# A minibinder against an Rv3235 family protein from Micrococcales

Target sequence: MTAVLETPALLNCLPGDPNLRLANDPSEARERIARATQLADPTAVMCATAHAAIEALHGHRPVQQLAGILSPDVFQSFHSQVRAQTSLDLANGKRRTSTPARATQRAAVSAQQPGTRTPALRRVPTRIVRARVVRVSAVAAEGTVLLQDGNRVRAAALRAEEFRGRWRICVLQIL

Starting binder, 63 residues: PPRRFRIRFETRRRGGRVHYRLTFRTGKREIEFKLSGPDTPDNRRAMFRRLLSVADVLIEELA

This is the structural model for those sequences.
């Protein structure tokens, strides 16, 4: 490996928010900073988003409940991830349907037929273990959330940006 | 005595994509995380930075 390593602590020292530098109107930039300053710390939003994302991957939460917090591109990418995970789990026999299990049900699920209910994994506890969130600019924060997902340790990498007086998730990577 | 943990970063670049793997090992645990994406300088920097943050959190919490 030839990459130069940077310590995570140095990420807090990055100059300026690129989004602020790209603003066409200085008044818009000031308004955005003012709204972001009034926002609560994004840690709770990032933790809730990471937890809800894991629930969606397990089939315990409709992915549409994340549409309001995720940017459109992130939502589309995550929705595709949920569909891919659901298909993989069904092929491996890891999910139950809402109807009694039958051989024909498993074949039908593999065909992805219209009207087929989305089965869910068995409920296992998922809990937040630790979060680290850093404001990287006046209008943006980056975070890492560590979760215990049954017997598996998971991590989520997130970025939140101010959008119309709220935090909006513009990076969501579940590891 | 040696450190309580071992971390390995692995990189593979193929087909216009970059693949990162982080392996974290401490005593009884071995945890693996993967990231991949387009092989551009900005994306490589962003993905690597995210994995470093994950490694830092793993060390702090589990080491």
């Amino acid at each position: 490996m030839t990459a130069v390593l940077e310590t995570p602590a140095l990420l807090n020292c990055l100059p300026g928010d690129p989004n602020l530098r790209l603003a066409n109107d200085p008044s818009e930039a000031r308004e955005r900073i003012a709204r972001a300053t009034q926002l609560a710390d994004p840690t709770a939003v990032m933790c809730a988003t990471a937890h809800a994302a894991i629930e969606a991957l397990h089939g315990h939460r409709p992915v549409q409940q994340l549409a309001g917090i995720l940017s459109p591109d992130v939502f589309q990418s995550f929705h595709s991830q949920v569909r891919a995970q659901t298909s993989l789990d069904l092929a491996n026999g890891k999910r139950r349907t809402s109807t009694p299990a039958r051989a024909t049900q498993r074949a039908a699920v593999s065909a992805q037929q219209p009207g087929t209910r989305t089965p869910a994994l068995r409920r296992v506890p998922t809990r937040i273990v630790r979060a680290r969130v850093v404001r990287v600019s006046a209008v943006a924060a980056e975070g890492t959330v560590l979760l215990q997902d049954g017997n598996r340790v998971r991590a989520a990498a997130l970025r939140a940006e101010e959008f119309r007086g709220r935090w909006r998730i513009c990076v969501l990577q579940i590891l | 005595p040696p450190r309580r943990f071992r971390i390995r970063f692995e990189t593979r670049r193929r087909g216009g994509r970059v693949h990162y793997r982080l392996t974290f090992r401490t005593g009884k645990r071995e945890i693996e995380f993967k990231l991949s994406g387009p092989d551009t300088p900005d994306n490589r920097r962003a993905m690597f930075r995210r994995l470093l943050s994950v490694a830092d959190v793993l060390i702090e919490e589990l080491a």

The site lay mainly on the target's strands. Target residues T144, L146, V153, A155 and A157 formed a largely nonpolar surface, extended by loop residue L175 and accompanied by charged R130, R132 and E142. The binder covered it with its third strand (I31, F33, L35) and its first helix, which supplied both nonpolar packing and salt bridges.

All structures and changes in binding described here were computed predictions, not measurements. Each round's replacements were made in the best design so far and judged against it.

## The helix and the adjoining strand

Round 1 combined R49I, V54T and E61A and was predicted to weaken binding greatly. On the starting helix, R49 had paired with target E142, V54 had rested against target T144 and A155, and E61 had paired with target R130 while touching V129 and L146. The variant could not be placed reliably, but removing charged partners and adding a hydroxyl at a packing position were plausible costs.

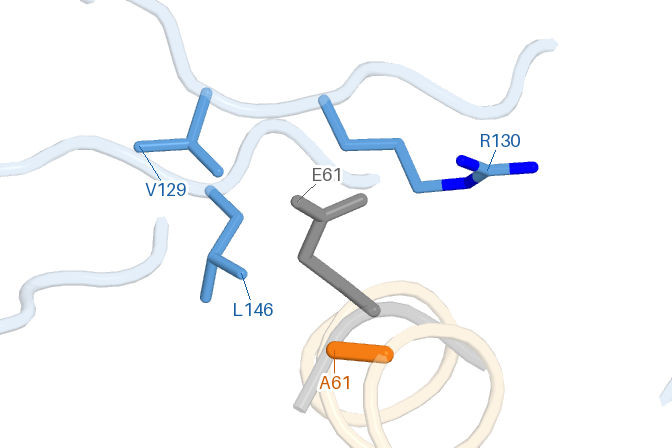
Binder E61A, laid onto the earlier pose near target V129, R130 and L146, with the old side chain gray, the new one orange and target residues blue. These views use one predicted model apiece and draw its polar contacts as dashes; some don't hold up in repeat predictions, and the text doesn't count them.

In round 2, L52Q, S53P and D56N were predicted to weaken binding. The binder lost the hydrogen bond from S53 to target T144 and the salt bridge from D56 to target R132, whereas L52 had only grazed the target. The pose moved, and binder E60 and E61 lost some packing. Proline, which lacks a backbone amide hydrogen, may also have distorted the helix.

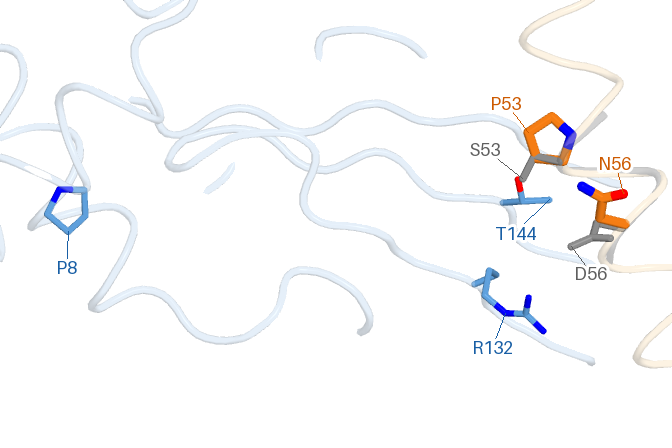
Binder D56N and S53P with target P8, R132 and T144.

Round 3 brought L35S, R49L and L58I, and predicted binding weakened sharply. Binder L35 had lain against target Q173 and L175, L58 against target L146, and R49 beside target E142. No dependable pose emerged. A small polar serine would probably cover less of the target than leucine, although the lost charge and reshaped helix side chain could also have mattered.

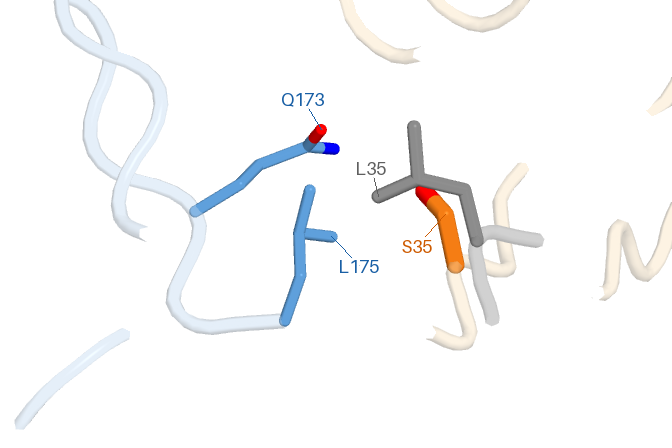
Binder L35S with target Q173 and L175.

L35E, L51D and L52Q, in round 4, were predicted to weaken binding severely. Binder L51 and L52 had made only glancing contacts, and the variant's placement was uncertain. A carboxylate at position 35 would be a poor neighbor for target L175, while exchanging helix leucines for polar residues might have destabilized the binder itself.

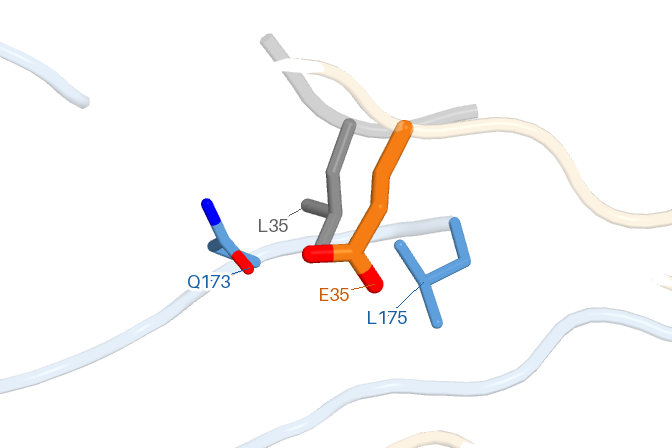
Binder L35E with target Q173 and L175.

## Around target R130 and R132

Round 5 introduced F48I, E60L and E61K, which were predicted to weaken binding greatly. Binder F48 had no lasting target contact, but both glutamates had formed salt bridges with target R130. Removing them and putting a positive lysine near that arginine offered a likely explanation, though there was no reliable pose to confirm it.

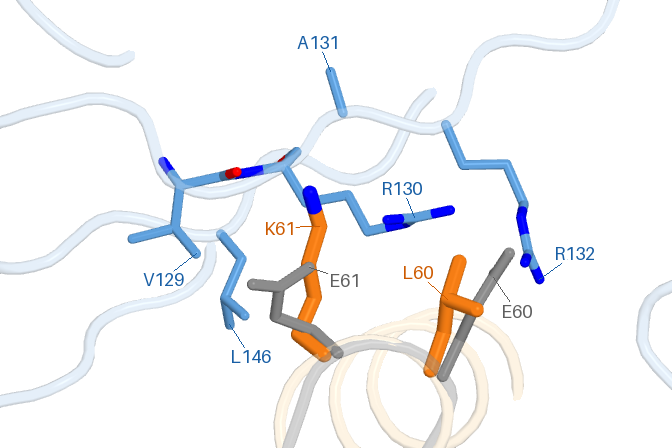
Binder E60L and E61K, laid onto the earlier pose near target V129, R130, A131, R132 and L146.

With S53E and E61D in round 6, predicted binding weakened. Binder position 53 traded its hydrogen bond to target T144 for a salt bridge with R132. The shorter D61 still paired with target R130 but no longer packed against V129 or L146. An added salt bridge apparently did not repay these losses.

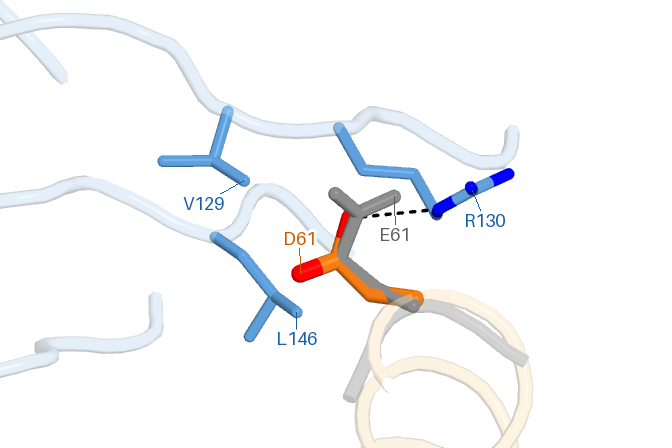
Binder E61D with target V129, R130 and L146.

Round 7, D56E with E61I, left predicted binding about the same. Binder E56 preserved the salt bridge to target R132, and I61 touched target R130 without pairing charges. The pose shifted, adding packing at binder R50 and L51 and reducing it at V54 and E60. The charge at position 61 therefore seemed dispensable. The starting binder remained the best design so far.

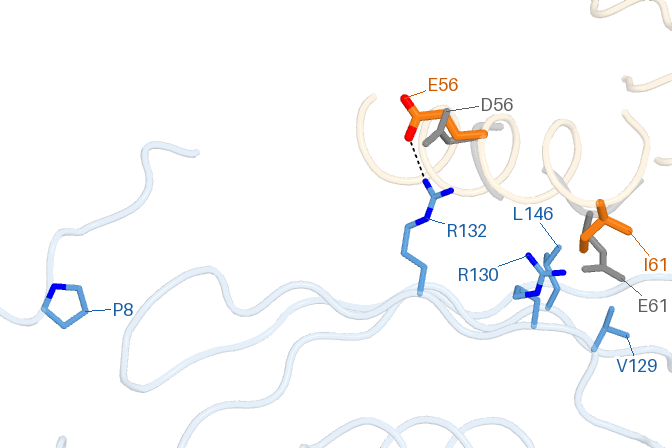
Binder E61I and D56E with target P8, V129, R130, R132 and L146.

## Over target T144, L146 and A155

In round 8, S53G and V57L were predicted to strengthen binding, and both were carried forward. Binder G53 gave up the hydrogen bond to target T144, and V54 also lost its contact there. L57 met the same target residues as valine had: R130, R132, T144 and L146. Leucine's longer reach and greater preference for helices may have helped, but the contacts alone did not explain the gain, and neither replacement was tested separately.

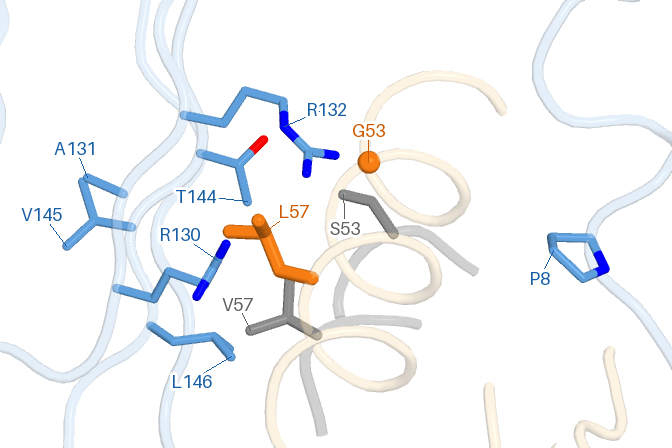
Binder V57L and S53G with target residues including R130, R132, T144 and L146.

Round 9 paired F33N with L57W and was predicted to weaken binding drastically. On the binder's strand, F33 had spanned target V153, R154, A155 and L175. The variant had no trustworthy pose. Asparagine probably could not replace that broad aromatic surface, and tryptophan may have been too bulky for the space that L57 occupied.

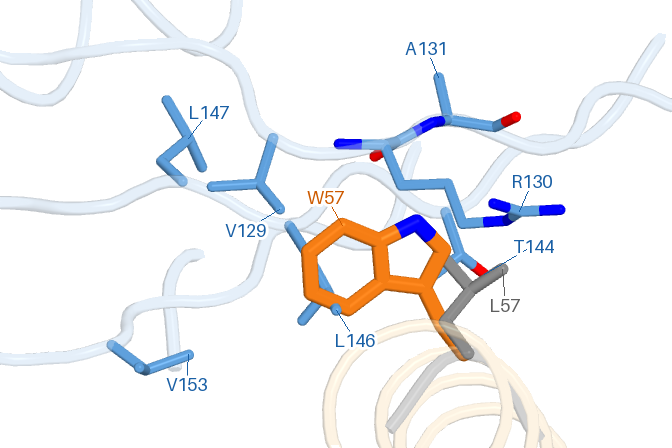
Binder L57W, laid onto the earlier pose near target residues including R130, T144, L146 and V153.

F9N and V54Q followed in round 10, and predicted binding became far weaker. Binder F9, in the first strand, had no persistent target contact, so any effect there may have come through folding. Glutamine at position 54 would bring a polar amide to where valine had met target A155. Both ideas remained inferences, since the complex was not confidently modelled.

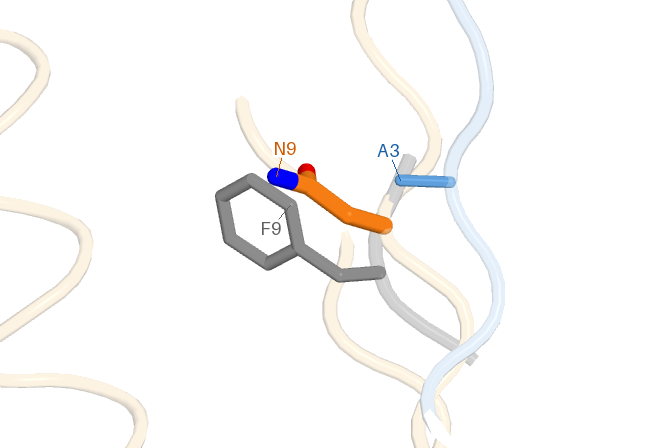
Binder F9N, laid onto the earlier pose near target A3.

## Around target A157, Q173 and L175

Round 11 made the replacements R6T, R50F and E61V, which were predicted to strengthen binding. Binder R50 had touched target A157 and hydrogen-bonded to Q173. In a shifted pose, F50 lay across target A155, A156, A157, Q173 and L175, where small alanines plausibly left room for a flat ring. Binder V61 packed against target V129 and R130, and position 6 still made no steady contact. All three replacements were kept, although binder R49 lost its salt bridge and L35 its contact with target Q173.

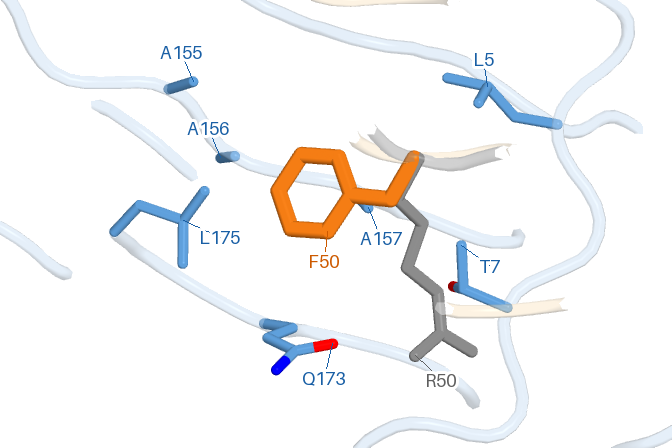
Binder R50F, with the old binder laid onto the new pose, near target residues including A155, A157, Q173 and L175.

In round 12, R49D, F50Y and L58G were predicted to weaken binding greatly. No convincing pose was obtained. Glycine removed the binder side chain that had covered target L146 and may have loosened the helix. Tyrosine added a hydroxyl near a mostly nonpolar patch, and aspartate might have been repelled by target E142.

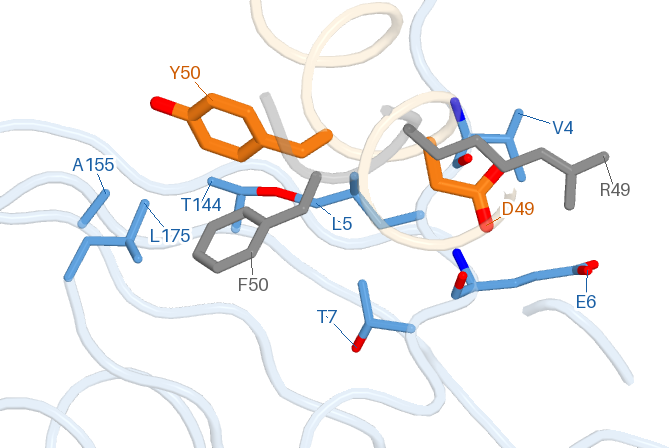
Binder F50Y and R49D, laid onto the earlier pose near target residues including L5, T144, A155 and L175.

Round 13 combined L35F and L51Q, and predicted binding weakened markedly. Binder F35 still touched target L175, while Q51 lost leucine's faint contact with it. As the pose moved, binder F50 lost packing against target A155 and E60 against R130, although V61 gained target L146. These modest changes did not readily explain so large a drop.

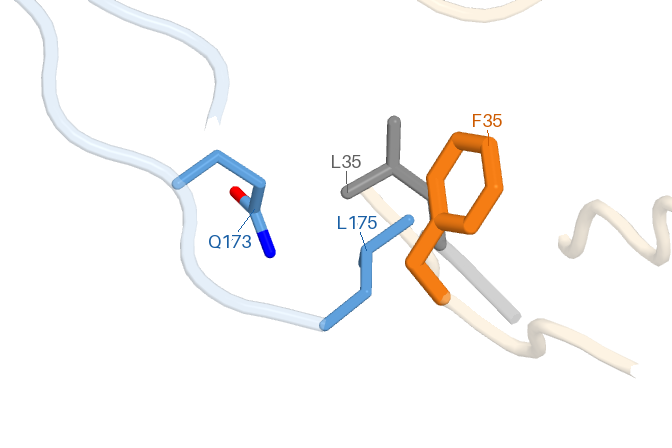
Binder L35F, with the old binder laid onto the new pose, near target Q173 and L175.

## The nonpolar surface and its edges

F33I, V54I and V61A, in round 14, were predicted to weaken binding severely. The variant's position on the target was unresolved. Binder position 33 lost the ring that had spanned target V153 to A155 and L175, position 54 grew beside target A155, and position 61 shrank beside target V129 and R130. Reduced nonpolar coverage was a possible cause.

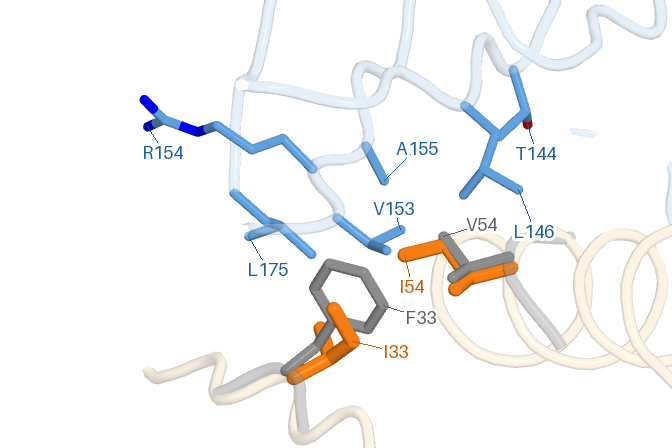
Binder F33I and V54I, laid onto the earlier pose near target T144, L146, V153, R154, A155 and L175.

Round 15 introduced K34E, R49N and E60Q and was predicted to weaken binding. Binder positions 34 and 49 only brushed the target, before and after. E60, however, had formed salt bridges with target R130 and R132, whereas neutral Q60 made just a hydrogen bond to R130. That exchange was the likeliest cost, along with a shift that took binder L57 off target R132.

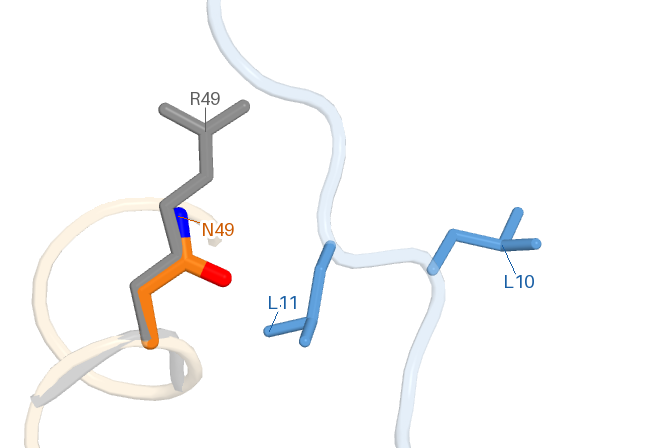
Binder R49N, with the old binder laid onto the new pose, near target L10 and L11.

In round 16, A46L, V54I and L62Y were predicted to strengthen binding, and they were kept. Binder position 46 moved from target T7 to E142 and V171, I54 reached target T144 as well as A155, and Y62 met target V153 where leucine had made no steady contact. In the adjusted pose, binder F33 gained target L146, L35 regained Q173, and R49 paired again with E142, while F50 left target A155, A156 and Q173. Larger side chains seemed to extend the helix's coverage. The presence of V54I here suggested that round 14 had suffered from its other replacements, or from the combination.

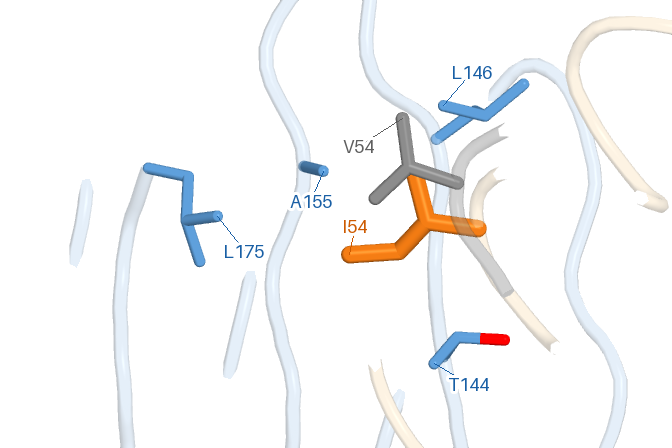
Binder V54I with target T144, L146, A155 and L175.

## The whole interface

The best design overall came from round 16 and carried R6T, A46L, R50F, S53G, V54I, V57L, E61V and L62Y. It was predicted to bind far more strongly than the starting binder, with a confidently modelled interface.

Final sequence: PPRRFTIRFETRRRGGRVHYRLTFRTGKREIEFKLSGPDTPDNRRLMFRFLLGIADLLIEVYA

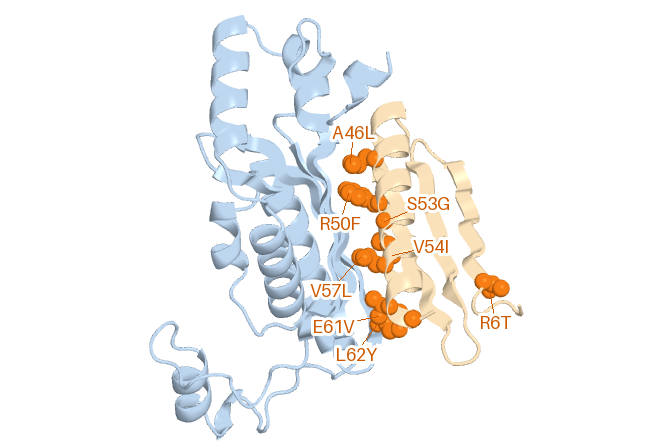
The final complex, with the target pale blue, the binder pale orange and side chains that differ from the start shown as orange spheres.

The predictions favored broad nonpolar coverage of the target's strands. On the binder's strand, this meant I31 against target V153, aromatic F33 across target L146, V153, A155 and L175, and L35 beside target Q173 and L175. On the helix, it meant phenylalanine at 50 over target A157, aliphatic side chains at 46, 54, 57, 58 and 61, and tyrosine at 62. Acidic residues at binder 56 and 60 complemented target R132 and R130, while binder R49 could pair with target E142.

The predictions disfavored variants with polar residues at binder 33, 35, 51 or 54, proline at 53, tryptophan at 57, glycine at 58, or no negative charge at 56 or 60. Because the replacements always came in groups, this overall pattern was better supported than the preference at any single position.